Target, a bacterial DUF2087 domain-containing protein: MSRTPLPLNAGDISAFARSLRSQLADCERTPSHVELLNMLARSAGCRNFQHLRAQLVARDQLDGPKPTPAPVDYVQVRRLARLFDASGHLLRWPTKFSQRAPCLWVLWSRIPPRQTFTEKQINELLLANHLFGDHALLRRELYDNGLVTRSMDCREYRRIERQPPPGACALIRHLGTRTQPERIKQGHSPCPRREDATVMRQADSSLLTPEAETPNQRV
Starting binder, a 66-residue minibinder: SFEEKQEEAFEEAYEIMRDFNKRGLRNSEEYKEFLKLWDMLEDIENEEDFEEFEILFEAFKKKYNQ

A model of the two together, with the target as the first chain:
């Protein structure tokens, strides 16, 4: 039976640290594992560790179990977002290899799903979404990274439907909320990370909703 | 703070990047130098990093001066 991780949310790190320091100052020796768990829980605003656990159990009972999301490196997302202008156009092809796939996922999110495109049509879409005039590079990178398919005669392209990594999803969502009201008004989420409102999590693992409607989180 | 200076530098770098794209200078040696400066700007973690970047960025801008 696998153990479910118990998350800790400190809220205010300074207040958390003051509470923890105060509790440690009352200790004559290194606290035991259980004592430390209780100190951490108190510093996070719970009465003790059992209270923290009870909160999570009650939440799961009310809302249903949630899968543990993979962590997102928001510093990296912020750096990646700087590669795009206010209208969401890619400004340059990044020299850092780690930045390339996330940029390709953004472009992927702008290709209409489950449609066939000619090479000319995909080129025009790419030209409309970047500012440095190298659609041939971008088309090749999308294919090489397994984000689009190409027919055997190289005349037809389609978007490959699969879930972007969590960091790419965060980037896509962020760019979708930028100051282009027309994109926001469409209500279309480019990232299919949305959980179906009525569908259980296990049912989603192999059946990705094509036009997944993510509630807009207006920030 | 160096974070505020970093963000101000990015605002200026965006305008320079847009100018490079508008002029179609993507293959120029100046563009390649600018991309290295952009990456350096992204990696600033303290005041000393920013000071090193600023010396190179100001020198670049004098050469580019468009």
């Amino acid at each position: 039976m696998s153990r479910t991780p118990l998350p800790l949310n400190a809220g205010d790190i300074s207040a958390f640290a003051r509470s923890l320091r105060s509790q440690l100052a009352d200790c004559e020796r290194t606290p035991s594992h259980v004592e430390l768990l209780n100190m951490l829980a108190r510093s996070a605003g719970c009465r003790n560790f059992q209270h923290l656990r009870a909160q999570l159990v009650a939440r799961d009972q009310l809302d249903g179990p949630k899968p543990t999301p993979a962590p997102v490196d928001y510093v990296q997302v912020r750096r990646l977002a700087r590669l795009f202008d206010a209208s969401g156009h890619l400004l340059r092809w990044p020299t850092k290899f780690s930045q390339r796939a996330p940029c390709l996922w953004v472009l992927w999110s702008r290709i209409p799903p489950r449609q066939t495109f000619t090479e000319k049509q995909i080129n025009e879409l790419l030209l409309a979404n970047h500012l440095f005039g190298d659609h041939a590079l971008l088309r090749r990178e999308l294919y090489d990274n397994g984000l689009v398919t190409r027919s055997m005669d190289c005349r037809e392209y389609r978007r490959i439907e699969r879930q972007p990594p969590p960091g790419a999803c965060a980037l896509i969502r962020h760019l979708g909320t930028r100051t282009q009201p027309e994109r926001i008004k469409q209500g279309h989420s480019p990232c299919p990370r949305r959980e179906d409102a009525t569908v259980m999590r296990q049912a989603d693992s192999s059946l990705l909703t094509p036009e997944a409607e993510t509630p807009n989180q207006r920030v | 703070s160096f974070e505020e200076k970093q963000e101000e530098a990015f605002e200026e770098a965006y305008e320079i990047m847009r100018d490079f794209n508008k002029r179609g200078l993507r293959n120029s040696e100046e563009y390649k130098e600018f991309l290295k400066l952009w990456d350096m700007l992204e990696d600033i973690e303290n005041e000393e990093d920013f000071e090193e970047f600023e010396i190179l960025f100001e020198a670049f801008k004098k050469k580019y001066n468009q």

The binder addressed a strongly basic patch of the target. Arg79, Arg82, Leu83 and Gln99 lay in helices, while Phe84, Asp85, Ala86, Leu91, Arg92, Thr95, Lys96, Leu131 and Phe132 lay in loops. Two binder helices covered it. From helix 1, Glu7 paired with target Arg82 and Arg18 with target Asp85, while Phe10, Tyr14 and Met17 supplied packing. From helix 2, Asp39, Glu42 and Asp43 faced target Arg92 and Lys96, with Leu35 and Trp38 against Arg92. The structures and binding effects described here all came from computation; none was measured.

Trial 1 combined p.Arg18Gly/p.Asp43Trp, one replacement in each binder helix. Predicted outcome: a large loss of affinity, so the incumbent stayed. Arg18 had formed a salt bridge with target Asp85, and Asp43 one with target Lys96. The variant had no reliable predicted placement, so its new contacts could not be read. The likely reason is that neither glycine nor tryptophan carries the charge needed to replace those pairings.

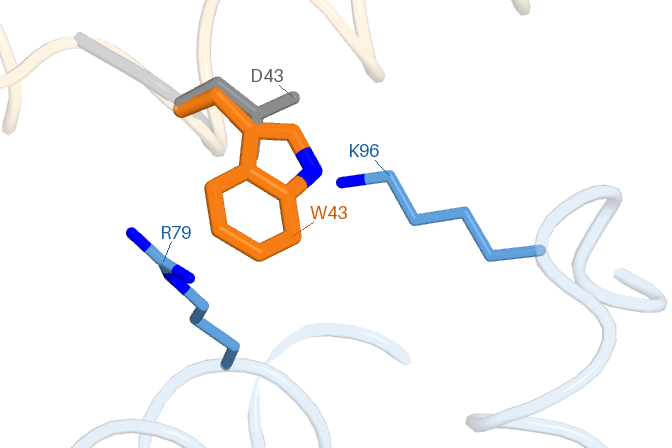
Close-up of p.Asp43Trp, with the variant laid onto the earlier design's pose: old side chain gray, new one orange, and target residues Arg79 and Lys96 blue. In every panel, a dashed line is a polar contact in that particular model; only those that persist from model to model count as bonds in the text.

Trial 2 tested p.Glu42Asp, in helix 2 of the binder. The predicted binding outcome, with the incumbent as the point of comparison, was a large gain, and the replacement was carried forward. Glu42 had paired with target Lys96 and hydrogen-bonded to Gln99. Asp42 kept the Lys96 salt bridge, added one with Arg82, packed on Arg79 and made a hydrogen bond to Arg79 through its own backbone. The shorter acid probably suited this crowded basic cluster better, since the charge was unchanged.

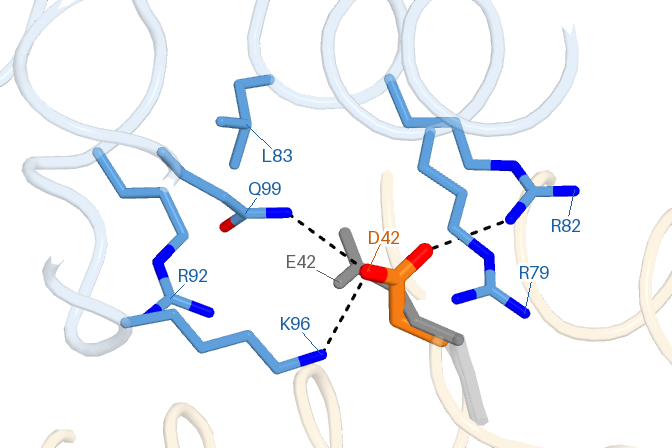
Close-up of p.Glu42Asp with target residues Arg79, Arg82, Leu83, Arg92, Lys96 and Gln99.

Trial 3 tested p.Tyr31Phe, near the start of binder helix 2. For the binder carrying it, association with the target was predicted to be strongly disfavored relative to the incumbent, which was retained. Tyr31 had made only marginal contact with target Arg92, and the variant's placement was too uncertain to interpret. The replacement removes just a hydroxyl group, and the contacts do not explain so large an effect.

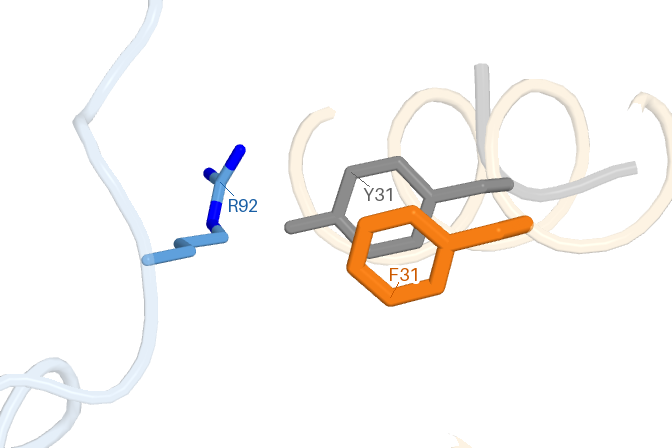
Close-up of p.Tyr31Phe with target residue Arg92.

Trial 4 paired p.Tyr14Phe/p.Leu35Phe, in helices 1 and 2. Predicted outcome: a large loss of affinity, and the incumbent stood. Tyr14 had packed on target Leu91 and Leu35 on target Arg92; no trustworthy interface was predicted for the variant. The bulkier ring at position 35 may have fitted poorly, but the two replacements were not separated.

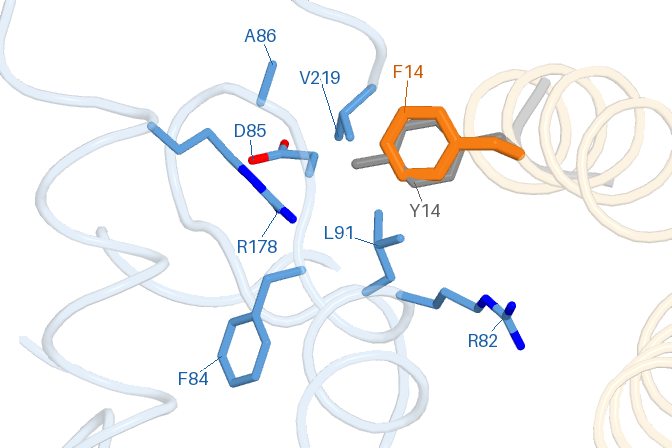
Close-up of p.Tyr14Phe with target residues including Arg82, Phe84, Asp85, Ala86 and Leu91.

Trial 5 combined p.Asp39Leu/p.Asp43Glu, both on binder helix 2. The predicted binding outcome, measured against the incumbent, was a large loss, so neither was kept. Asp39 had formed a salt bridge with target Arg92 and packed on Lys96, and Asp43 had paired with Lys96. The model gave no dependable new contacts. Leucine cannot form the Arg92 salt bridge, a plausible cause, although the longer acid at position 43 may also have contributed.

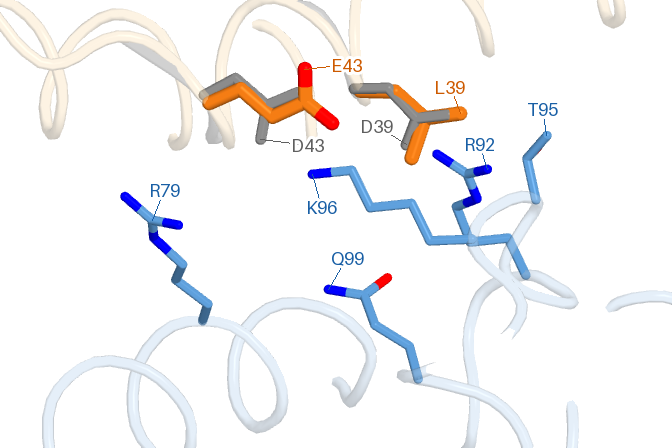
Close-up of p.Asp39Leu/p.Asp43Glu, with the variant laid onto the earlier design's pose, showing target residues Arg79, Arg92, Thr95, Lys96 and Gln99.

Trial 6 paired p.Phe10Asp/p.Asn21Thr, both in binder helix 1. Association with the target was predicted to be strongly disfavored for this binder relative to the incumbent, which remained in place. Phe10 had packed on target Arg82; Asn21 had hydrogen-bonded to the backbone of Leu91 and packed on Leu131. The variant could not be placed with confidence. Loss of the large aromatic surface at position 10 probably mattered, even though aspartate could in principle attract an arginine.

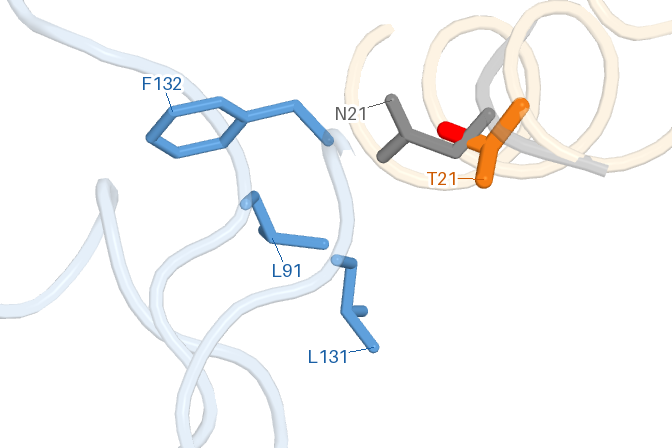
Close-up of p.Asn21Thr, with the variant laid onto the earlier design's pose, showing target residues Leu91, Leu131 and Phe132.

Trial 7 combined p.Tyr14Glu/p.Asn21His, again in binder helix 1. Predicted outcome: a gain of affinity, and both replacements were carried forward. Glu14 still packed on target Leu91 and now also on Asp85, despite the like charge there. His21 kept the hydrogen bond to the backbone of Leu91 and the packing on Leu131, and added Phe132. Elsewhere, Arg18 gained packing on Asp85 and Leu131, while Trp38 lost its packing on Arg82. The added aromatic contact of histidine may have helped, but the pair was not split.

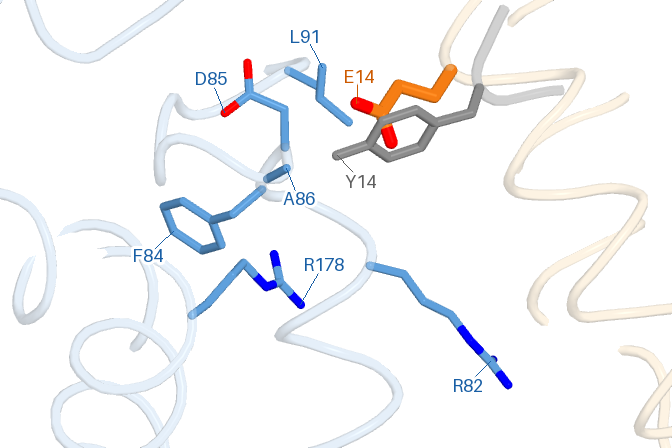
Close-up of p.Tyr14Glu with target residues including Arg82, Phe84, Asp85, Ala86 and Leu91.

Trial 8 combined p.Arg18Lys/p.Arg26Gly, in helix 1 and the loop after it. The predicted binding outcome, with the incumbent as the point of comparison, was a gain, and both were kept. Lys18 preserved the salt bridge with target Asp85 but no longer packed on Leu131. Arg26 had packed on Phe132 and hydrogen-bonded to its backbone; Gly26 made no steady contact. On contacts alone this looks like a net loss, so the improvement remains unexplained.

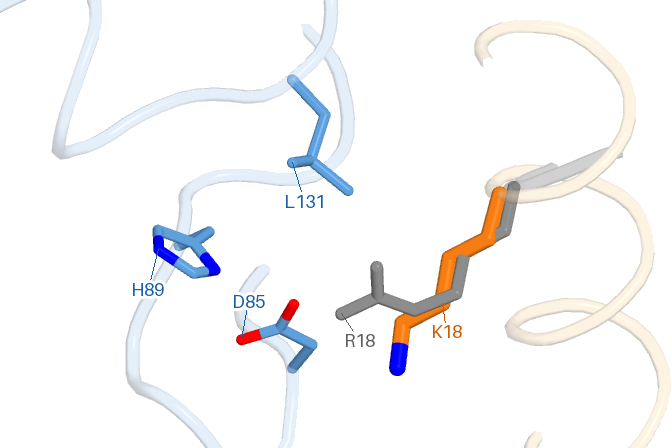
Close-up of p.Arg18Lys with target residues Asp85, His89 and Leu131.

Trial 9 paired p.Leu35Val/p.Asp49Glu, in helices 2 and 3. For this binder, association with the target was predicted to be disfavored relative to the incumbent, which was retained. Val35 still packed on target Arg92, but the hydrogen bond from the binder backbone at position 35 to Arg92 was gone, as was the salt bridge between Asp42 and Arg79. Position 49 touched nothing on the target in either version. Valine's smaller side chain may have weakened the fit beside Arg92.

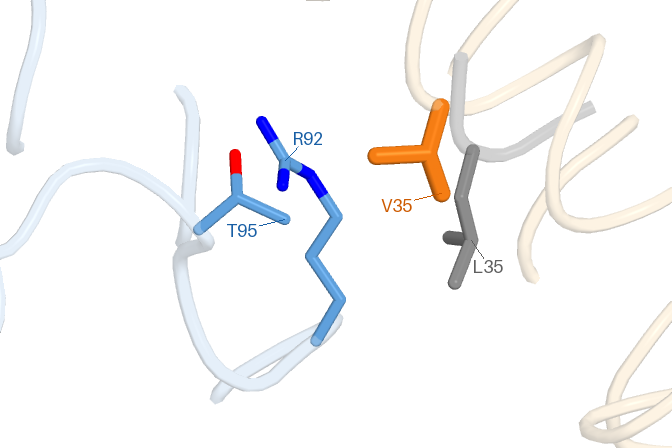
Close-up of p.Leu35Val with target residues Arg92 and Thr95.

Trial 10 tested p.Phe34Leu, in binder helix 2. Predicted outcome: no real change in affinity, so the incumbent stayed. Neither side chain made steady contact with the target, and nearby Trp38 merely exchanged packing on Leu91 for packing on Arg82. One hydrophobic residue replaced another away from the interface, which fits the small effect.

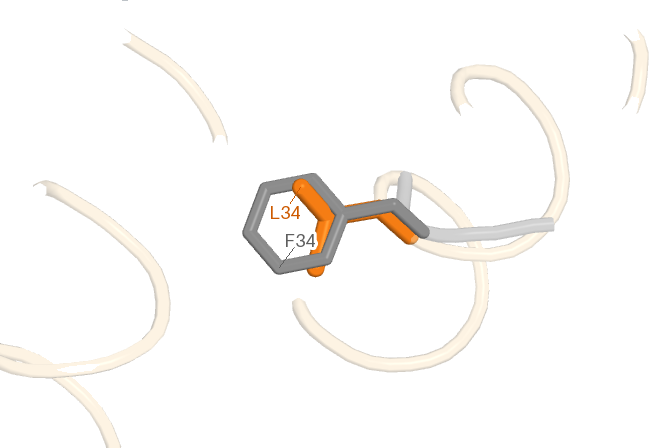
Close-up of p.Phe34Leu, with no target residue near enough to be drawn.

Trial 11 combined p.Glu45Thr/p.Phe53Trp, in a loop and in helix 3. The predicted binding outcome against the incumbent was a loss, and neither was adopted. Both positions lacked steady target contact before and after. The only recorded change was that Trp38 no longer packed on target Leu91, too little to account for the result with any certainty.

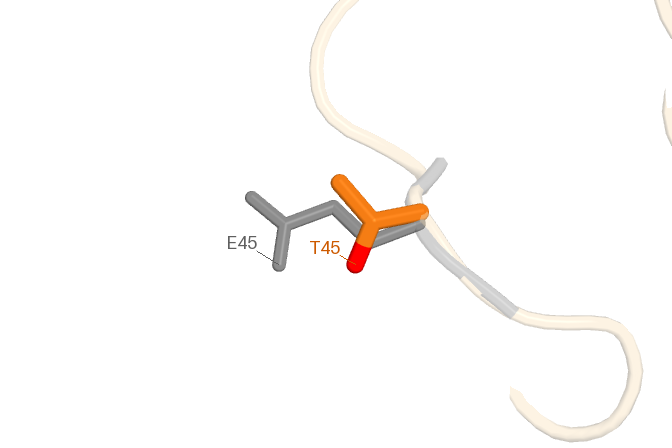
Close-up of p.Glu45Thr, with the old binder laid onto the new pose and no target residue near enough to be drawn.

Trial 12 tested p.Glu4Met, near the start of binder helix 1. Association with the target was predicted to be on par with the incumbent, which was kept. Neither residue steadily contacted the target, so exchanging an acid for a hydrophobic side chain here probably had little to act on.

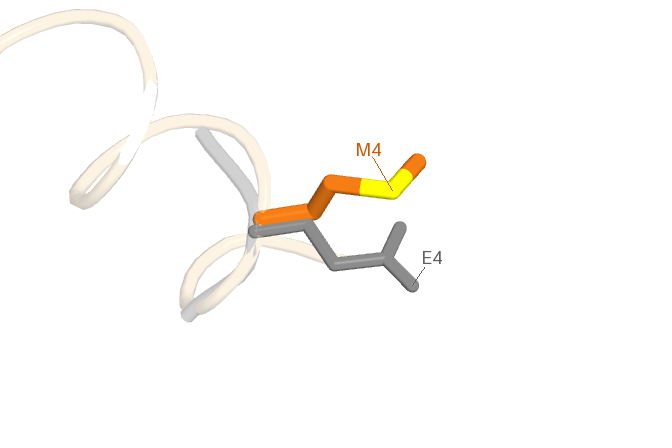
Close-up of p.Glu4Met, with no target residue near enough to be drawn.

Trial 13 paired p.Met17Ile/p.Lys32Arg, in helices 1 and 2. Predicted outcome: no meaningful change in affinity, and the incumbent remained. Ile17 packed on target Leu91 and Arg92 just as Met17 had, while position 32 stayed clear of the target. Similar hydrophobic character at position 17 likely explains the tolerance.

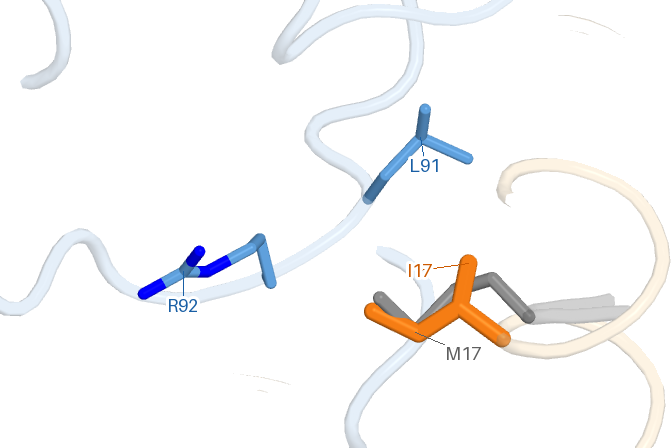
Close-up of p.Met17Ile with target residues Leu91 and Arg92.

Trial 14 combined p.His21Asn/p.Asp39Gly, in helices 1 and 2. The predicted binding outcome, set against the incumbent, was a large loss, so both were dropped. His21 had packed on target Leu131 and Phe132; Asp39 had formed a salt bridge with Arg92 and a hydrogen bond to Thr95. No credible interface was predicted for the variant. Glycine has no side chain to pair with Arg92, a probable contributor, though restoring asparagine may have added to the loss.

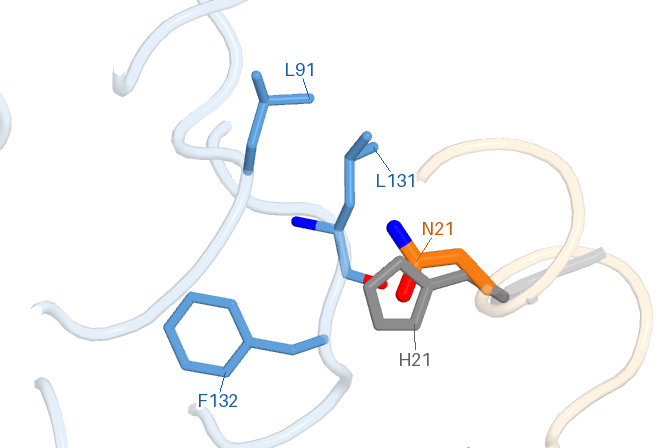
Close-up of p.His21Asn, with the variant laid onto the earlier design's pose, showing target residues Leu91, Leu131 and Phe132.

Trial 15 tested p.Lys32Arg alone, in binder helix 2. For the binder carrying it, association with the target was predicted to be on par with the incumbent, which stayed. Neither side chain held a steady target contact, and the positive charge was preserved, consistent with the flat result.

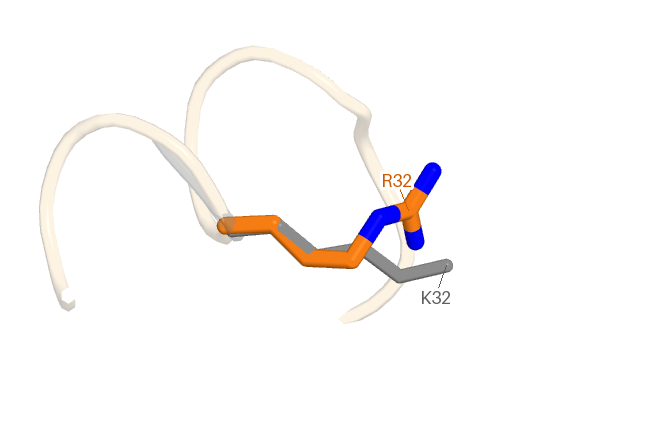
Close-up of p.Lys32Arg, with no target residue near enough to be drawn.

The best design overall was therefore the one from trial 8, carrying p.Tyr14Glu/p.Arg18Lys/p.Asn21His/p.Arg26Gly/p.Glu42Asp, and it was predicted to bind far better than the start: SFEEKQEEAFEEAEEIMKDFHKRGLGNSEEYKEFLKLWDMLDDIENEEDFEEFEILFEAFKKKYNQ

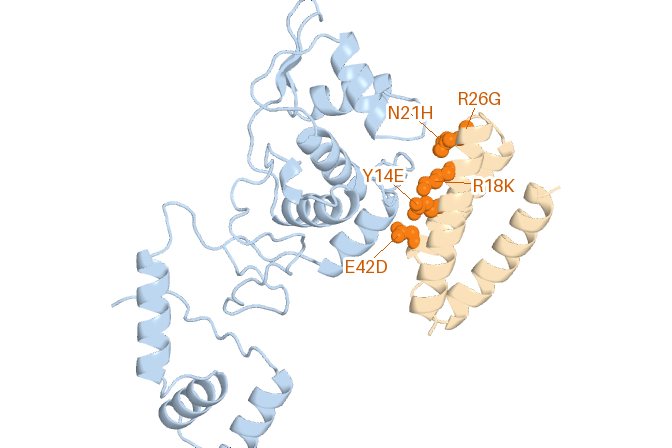
The whole final complex, target pale blue and binder pale orange, with the side chains that differ from the start shown as orange spheres.

For this target, the predictions favor a binder with acids facing the basic cluster. Position 42 gave the clearest lesson: aspartate, tested alone, was strongly preferred to glutamate beside Arg79, Arg82 and Lys96. Aspartates at 39 and 43 also appeared important, though every replacement there was tested in a pair. Position 18 seemed to want a positive charge opposite Asp85, with lysine acceptable. The predictions also favored keeping Phe10 against Arg82, leucine at 35 beside Arg92, and histidine at 21 near Leu131 and Phe132, again with the doubt that paired trials leave. Position 17 accepted either methionine or isoleucine. Glutamate at 14 came through in a favorable pair, despite lying near Asp85. Tyr31 was best left alone, for reasons the contacts did not reveal. Positions 4, 32 and 34 offered little leverage, but distance from the target was no guarantee of safety, as the pair at 45 and 53 showed.